The target was Stage V sporulation protein S from Bacillus subtilis.

Target sequence: MEILKVSAKSSPNSVAGALAGVLRERGAAEIQAIGAGALNQAVKAVAIARGFVAPSGVDLICIPAFTDIQIDGEERTAIKLIVEPR

Starting antibody Fv, with the heavy (H:) and light (L:) chains each numbered sequentially: VH: EVTLKESGPALVKPTQTLTLTCTFSGFSLSTPGMGVGWIRQPPGKALEWLANIDSDDDKDYNPSLKNRLTISKDTSKNQVVLTMTNMDPVDTATYYCARRTYIGGDVWGQGTMVTVSS VL: DIQMTQSPSSLSASVGDRVTITCLASEDVQNVFAWYQQKPGKAPKLLIYAASSLESGVPSRFSGSGSGTDYTLTISSLQPEDFATYYCQQHFFASVTFGGGTKVEIK

Structure prediction before any mutation:
Amino acid sequence: MEILKVSAKSSPNSVAGALAGVLRERGAAEIQAIGAGALNQAVKAVAIARGFVAPSGVDLICIPAFTDIQIDGEERTAIKLIVEPR
Amino acid sequence: EVTLKESGPALVKPTQTLTLTCTFSGFSLSTPGMGVGWIRQPPGKALEWLANIDSDDDKDYNPSLKNRLTISKDTSKNQVVLTMTNMDPVDTATYYCARRTYIGGDVWGQGTMVTVSS
Amino acid sequence: DIQMTQSPSSLSASVGDRVTITCLASEDVQNVFAWYQQKPGKAPKLLIYAASSLESGVPSRFSGSGSGTDYTLTISSLQPEDFATYYCQQHFFASVTFGGGTKVEIK
């Protein structure tokens, strides 16, 4: 599963395009976000991506969960969004 | 067919405010995932991104110019307006507007040359 | 701010040569990366999006590759019409960044 790392500085429009591409190639994607700002961008990106894939008959779902990731040798807790077709 | 066209003054004096209008057709800024960006290019120099505005009215500015730039849209007129304050001769450039989508700047206007001199 | 370091700043090559242009991003831009071609007096034209996807109408001699922070544009067999300046762009972050450009001259 491809992982997209999103920050508060990320463009939701651009992330949505990357997400749609990953879904097309891999069938599912994971977005990782740390903090409220990053999560806002990630959720907006999923909402935009639903518009990109809807003409193809794809209906995306988004499943949030906690995950631990390594940043600069430190373990940090992040939100992951599992995005896949229904 | 998607088109964009820049309009505004060709000559601006130092310290004045520049107002540029991008008029576009063939798409709507009410469509999710659509946006318009402004880019400039001094003669013989590299492209420099200035600002973006998206369909949900999100606005982003080049940090080095943030205090001089304002971007707005009028979706019903298919227009985006860029205002840049306190113009200086170093701001002499061709100014472009471009449609911004998830793939980048996929359609550009022809550009408008703005000269800043006394 | 994301810095984009594009190299070389200029190059000269003969028709038929393989040309390679590189861009280094100061942070991972996750393939949300584009290449533009600009001919004198014209607006830039999108060539490559998503790091490696060709825009419609772009000849197959153009290809993009890379990931993370390192990205490359390749022209497999340079043609006379490829005389232009090429720009890389990251747009993963809301603060969009172009590279400094590479001027390609035909010998």

All structures and outcomes described here were computed rather than measured, and real binding may differ.

The first trial paired L:Q30→H with L:H91→Y. In CDR-L1, L:Q30 lay against target L4 and K5 and hydrogen-bonded to the K5 backbone. In CDR-L3, L:H91 bonded to target S14 through both backbone and side chain. The pair was predicted to weaken binding, so the starting design remained the template, the best design so far. The new histidine kept the glutamine's contacts, but the tyrosine kept only the backbone bond. L:V32 gained contact with target A18, while the bonds from H:G33 to target N13 and from H:R100 to target S11 disappeared. The thinner hydrogen-bond network may explain the result.

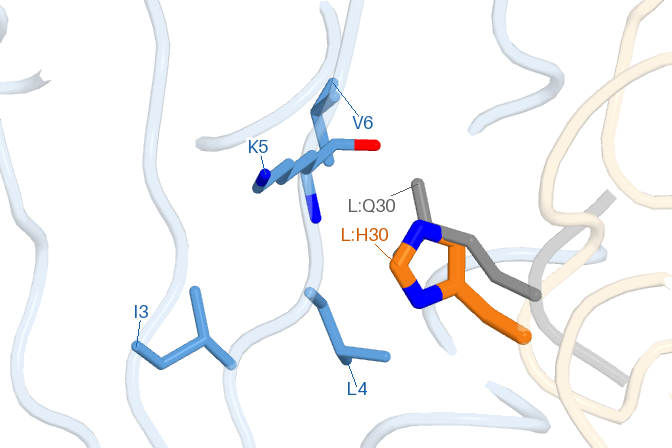
L:Q30→H beside target I3 to V6, with the old side chain in gray, the new one in orange and target residues in blue. Dashes in these pictures mark polar contacts in a single prediction; some don't hold up in repeat predictions, and the text doesn't count them.

Trial 2 made L:H91→S alone, replacing the ring that bonded to target S14 with a short hydroxyl side chain. This was expected to hurt. The complex could not be modelled with confidence, so the new contacts were unknown, but serine may have been too short to stand in for histidine.

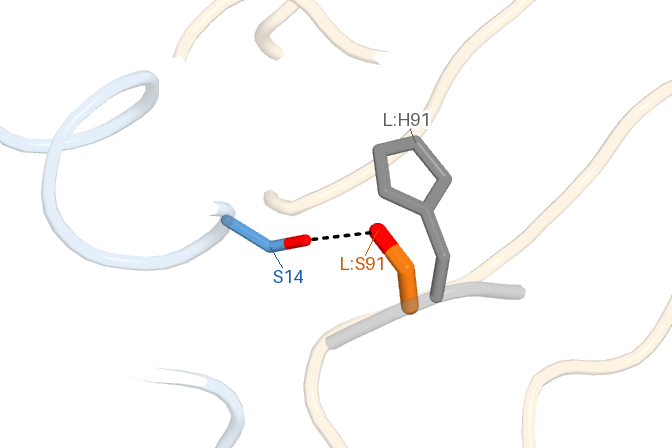
L:H91→S next to target S14.

Trial 3 combined H:D58→Q, at a CDR-H2 aspartate that formed a salt bridge with target K44, and L:Q30→F, at the glutamine bonded to the target K5 backbone. The variant was a poorer predicted binder, and its placement on the target was uncertain. One mutation removed a charge and the other a hydrogen-bonding group, and either could have been responsible.

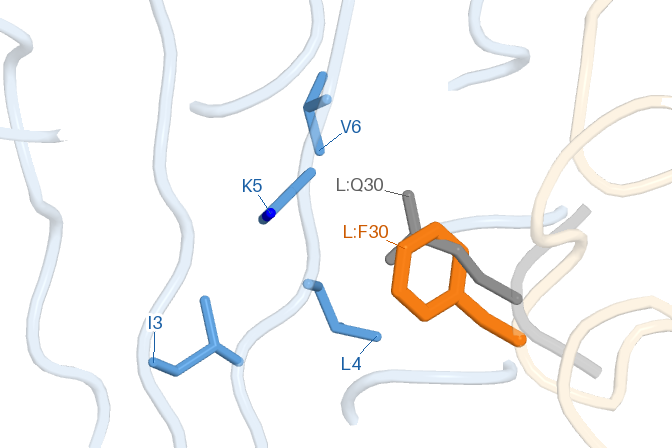
L:Q30→F alongside target I3, L4, K5 and V6.

Trial 4 changed two neighbours in CDR-L3, L:F93→D and L:A94→L. The phenylalanine had rested against target K9, and the alanine had shared a backbone-to-backbone hydrogen bond with that lysine. The design was predicted to bind better and became the template. L:D93 still touched K9, while L:L94 kept the backbone bond and added packing against target K9 and S11. Leucine probably filled space that alanine left open, and an acid may suit the nearby lysine, but this trial could not divide the credit.

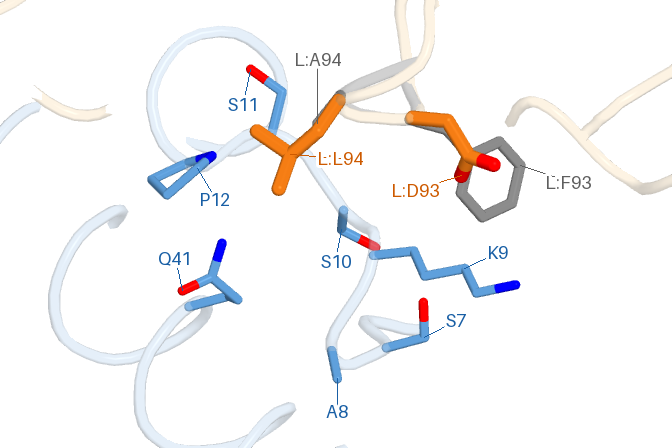
L:F93→D and L:A94→L with target S7 to P12 and Q41.

In trial 5, L:V32→Y enlarged a CDR-L1 residue that only grazed target S14. It was predicted to be strongly deleterious. No reliable arrangement of the complex emerged, although one plausible reading is that the space beside this target helix could not take an aromatic ring.

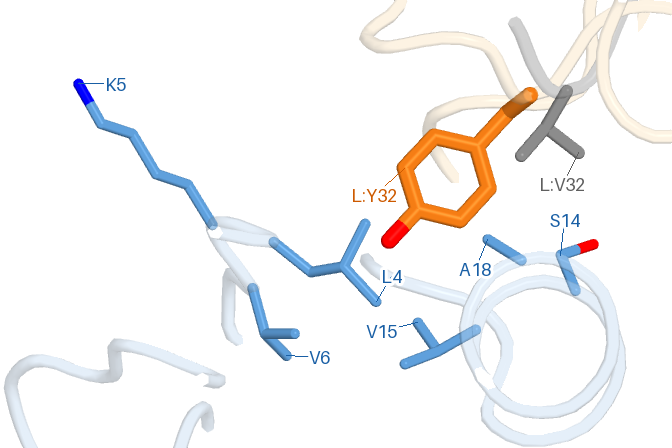
L:V32→Y near target S14, V15 and A18.

Trial 6 introduced H:G33→H in CDR-H1, where the glycine backbone bonded to target N13. The mutation was expected to hurt. The histidine preserved that bond and reached target I48 and F52, but the salt bridge between H:D56 and target K44 was lost. The added packing apparently did not repay the cost of fitting a side chain here.

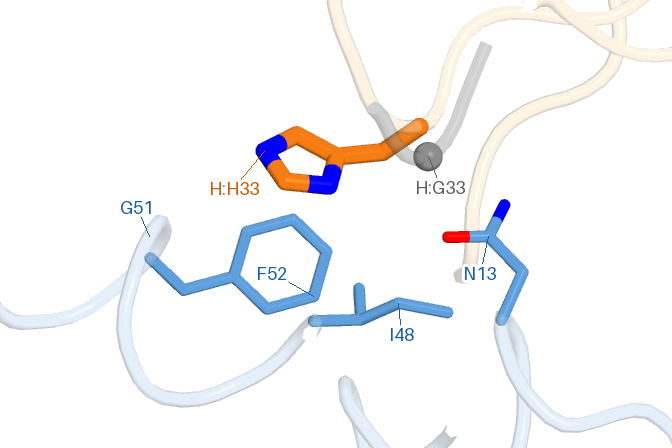
H:G33→H with target N13, I48, G51 and F52.

Trial 7 made H:Y102→P in CDR-H3, whose tyrosine had lain across target G17 and F52. This was predicted to strengthen binding greatly, and the proline joined L:D93 and L:L94 in the template. It packed against F52 alone, so the contacts did not explain the gain. Proline restricts the backbone and may have held the loop in a suitable shape, or the tyrosine may have been too bulky for this helical surface.

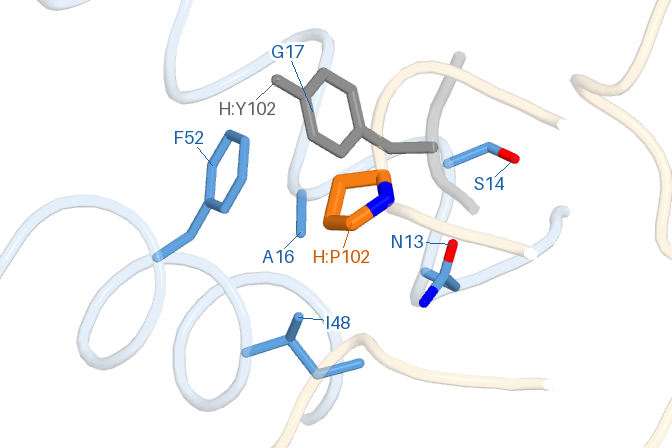
H:Y102→P among target N13, G17, I48 and F52.

Trial 8 tested L:D93→N, removing the charge from a side chain that leaned on target K9. The change was predicted to be neutral, and the template kept its aspartate. The asparagine only brushed target K9, S10 and S11, and H:D56 lost its salt bridge to target K44. Neither that bridge nor a negative charge at L:93 therefore seemed essential, which also suggested that the lost bridge was not the whole story in trial 6.

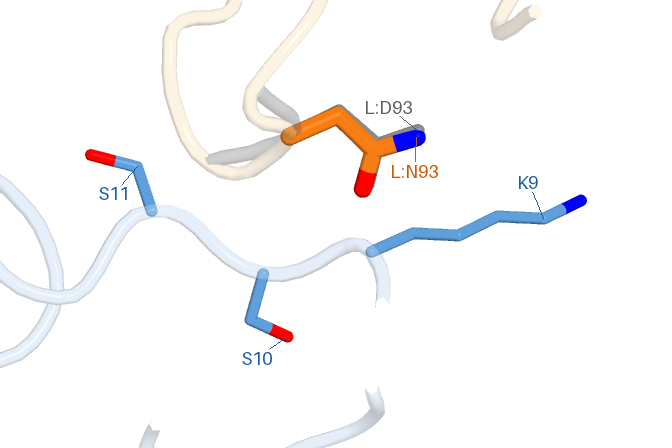
L:D93→N beside target K9, S10 and S11.

Trial 9 joined H:R100→Q to H:P102→Y. The arginine had hydrogen-bonded to target S11, and the proline had sat against target F52. The design was predicted to bind far worse. The glutamine found no stable partner, the tyrosine returned to target G17 and F52, and L:Q30 shifted its packing from target K5 to L4. Undoing trial 7 could have accounted for much of the loss, so the arginine's own worth remained unclear.

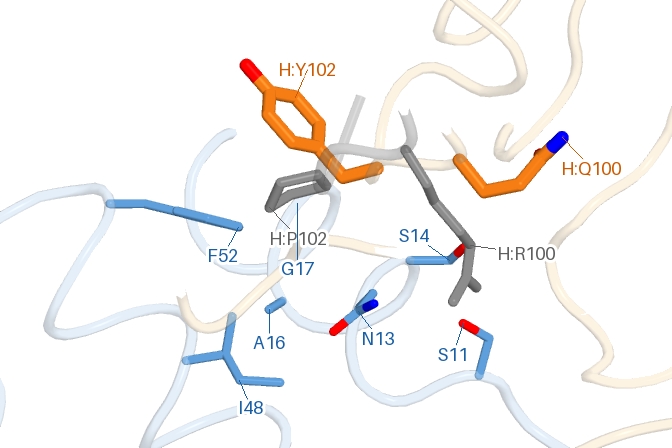
H:R100→Q and H:P102→Y facing target S11, N13, S14, G17 and F52.

Trial 10 applied L:Q30→H by itself, at the glutamine that touched target K5 and bonded to its backbone. It was predicted to weaken binding. The histidine lay against target L4 and K5 but bonded to the backbone of target I3 instead. L:D28 came close to target E2, and H:R100 lost its bond to target S11. Repulsion between the two acids and the missing bond were both plausible costs.

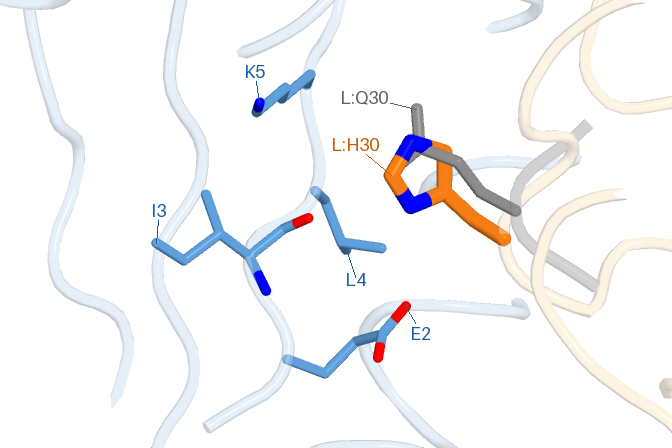
L:Q30→H with target E2, I3, L4 and K5.

In trial 11, L:L94→S shortened the leucine that covered target K9, S10 and S11 and shared a backbone bond with K9. The result was a much poorer predicted binder. Serine retained only the backbone bond, and the antibody shifted on the target. New contacts formed, including H:T101 with target F52 and H:P102 with target A16, but the side-chain links from H:D58, H:R100 and L:H91 to target K44, S11 and S14, respectively, all broke. The leucine's packing seemed to help seat the whole interface.

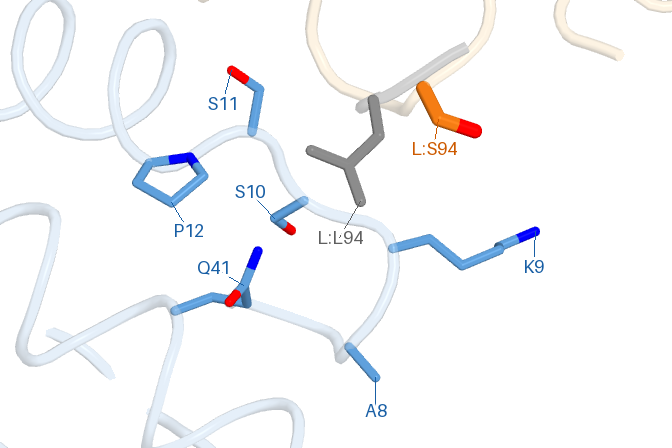
L:L94→S against target A8 to P12 and Q41.

Trial 12 tried L:L94→N, placing a polar group of roughly leucine's size where leucine had covered target K9 to S11. This was expected to hurt badly. The asparagine scarcely reached K9, and even the backbone bond was gone. H:M34 and H:T101 met target F52, and H:D54 bonded to target N13, but H:D58 and H:R100 again lost their partners. Similar size was apparently no substitute for a nonpolar surface.

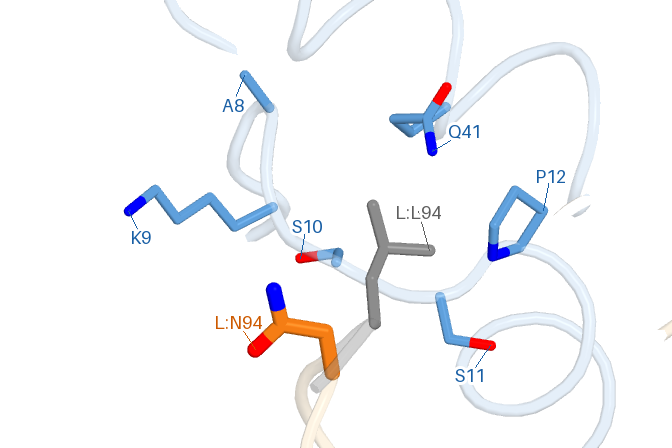
L:L94→N near target K9, S10, S11 and Q41.

Trial 13 put a longer amide against the same target loop with L:L94→Q. It was predicted to be deleterious, though less so than serine or asparagine. Glutamine kept the backbone bond and the packing on target K9, but not the packing on S10 or S11. H:R100 gained a bond to target S14, and H:D56 lost its bridge to target K44. The extra methylene may have replaced part of leucine's hydrocarbon surface.

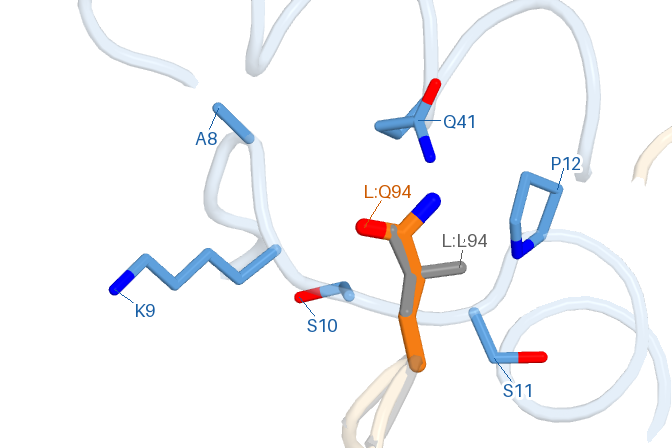
L:L94→Q beside target A8 to P12.

Trial 14 combined L:H91→S and L:L94→T, altering the histidine bonded to target S14 and the leucine lying over target K9 to S11. The pair was predicted to weaken binding sharply. Serine held S14 through its backbone only. Threonine touched K9 and S11 and added a bond to the K9 backbone, yet neither it nor L:F92 packed against target S10. H:P102 reached target G17, while H:R100 let go of target S11. Since L:H91→S had been unfavorable alone, the threonine's share was uncertain.

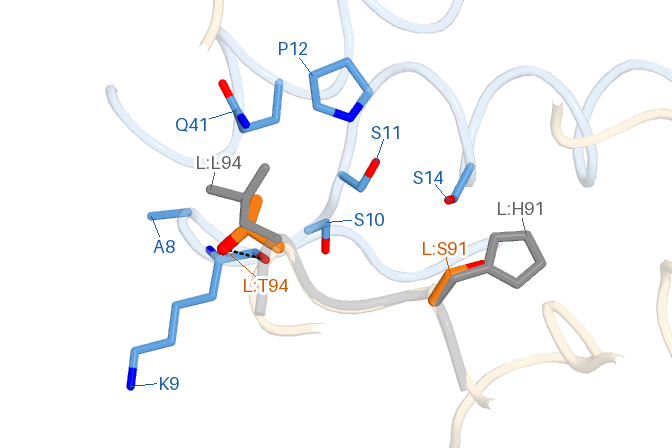
L:H91→S and L:L94→T with target K9, S10, S11 and S14.

Trial 15 made H:P102→Y and L:L94→K, replacing the proline on target F52 and the leucine on target K9 to S11. The variant was predicted to bind much worse. The contacts offered little explanation: lysine reproduced those of leucine, and the tyrosine touched target G17 and F52 and added a backbone bond to target N13. Losing the proline was a likely cause given trial 7, and a positive charge beside target K9 may have added to it.

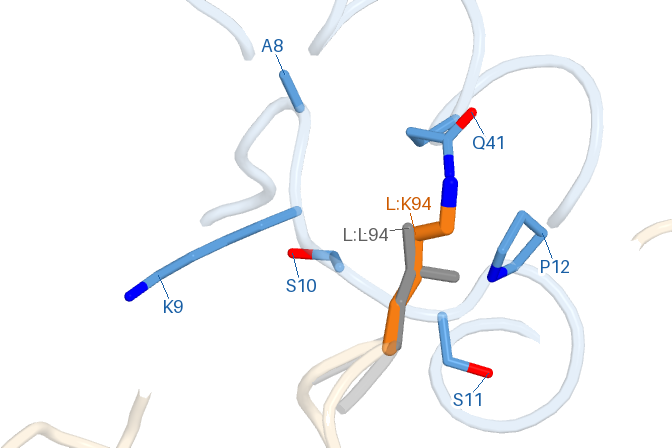
L:L94→K alongside target K9, S10, S11 and Q41.

Trial 16 made H:I103→L in CDR-H3, where isoleucine had only glanced off target F52. The mutation was predicted to be beneficial and was carried into the template. Leucine settled against both target G17 and F52. Moving the branch point one carbon farther from the backbone probably let the same nonpolar volume fit more closely over the glycine, which leaves the helix surface exposed.

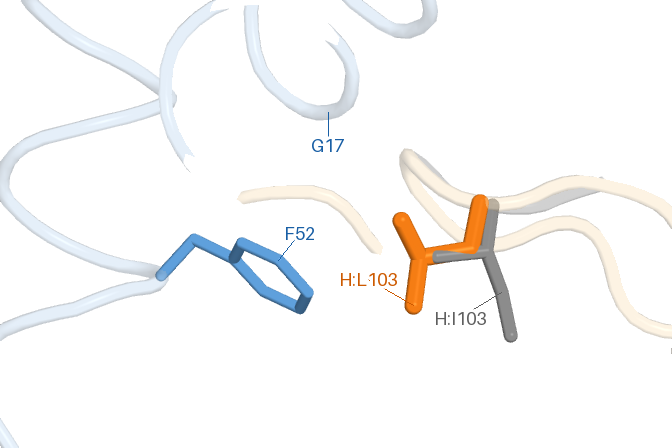
H:I103→L with target G17 and F52.

Trial 17 lengthened a CDR-H2 acid with H:D56→E. In this template the aspartate made only marginal contact with target K44. The mutation was predicted to be neutral and was not kept. Glutamate made no lasting target contact, and L:D93 no longer rested on target K9, suggesting that both interactions were peripheral.

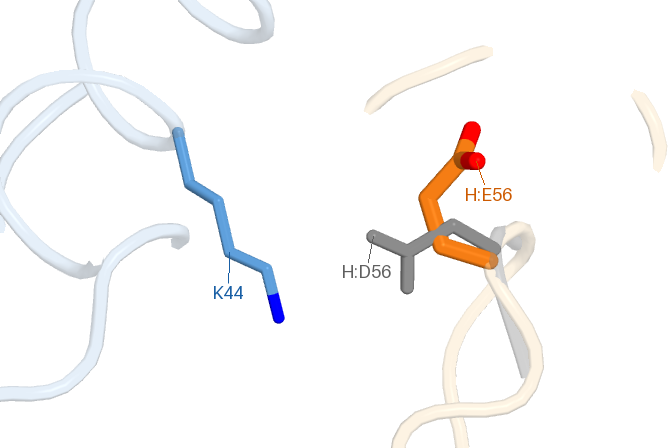
H:D56→E near target K44.

The best design overall came from trial 16 and carried L:F93→D, L:A94→L, H:Y102→P and H:I103→L. It was predicted to bind far better than the starting antibody, and its interface was modelled with confidence.

Final sequence: VH: EVTLKESGPALVKPTQTLTLTCTFSGFSLSTPGMGVGWIRQPPGKALEWLANIDSDDDKDYNPSLKNRLTISKDTSKNQVVLTMTNMDPVDTATYYCARRTPLGGDVWGQGTMVTVSS VL: DIQMTQSPSSLSASVGDRVTITCLASEDVQNVFAWYQQKPGKAPKLLIYAASSLESGVPSRFSGSGSGTDYTLTISSLQPEDFATYYCQQHFDLSVTFGGGTKVEIK

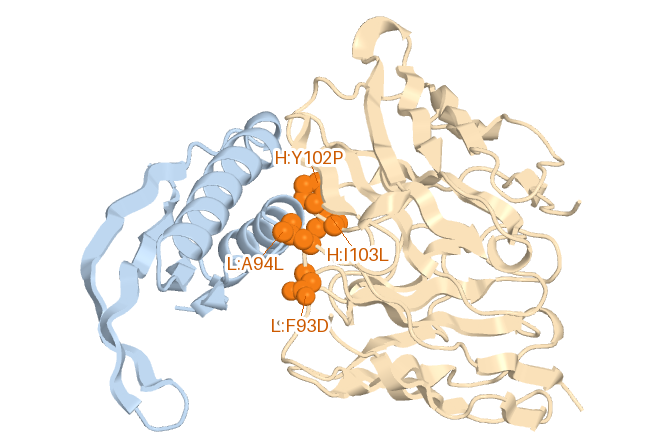
The final complex, with the target in pale blue, the binder in pale orange and the side chains that differ from the start as orange spheres.

The predictions favored a binder that held the target's K9 to S11 loop with CDR-L3 and the helical surface around target G17 and F52 with CDR-H3. On the loop, backbone hydrogen bonds from L:F92 and L:L94 were backed by nonpolar packing, with leucine preferred at L:94. Aspartate and asparagine served about equally at L:93, and in the final model L:E27 formed a salt bridge with target K9. On the helices, the preferred residues were a compact, rigid proline at H:102 and a leucine at H:103.

Around these patches, the favored design kept its polar links: L:Q30 to the target K5 backbone, L:H91 to target S14, H:R100 to target S11 and S14, the H:G33 backbone to target N13, and H:D58 to target K44. The predictions argued against polar replacements at L:94, especially short ones, as well as tyrosine at H:102 or L:32, histidine at H:33 or L:30, and serine at L:91. They rewarded closer nonpolar fit that left the surrounding hydrogen bonds intact.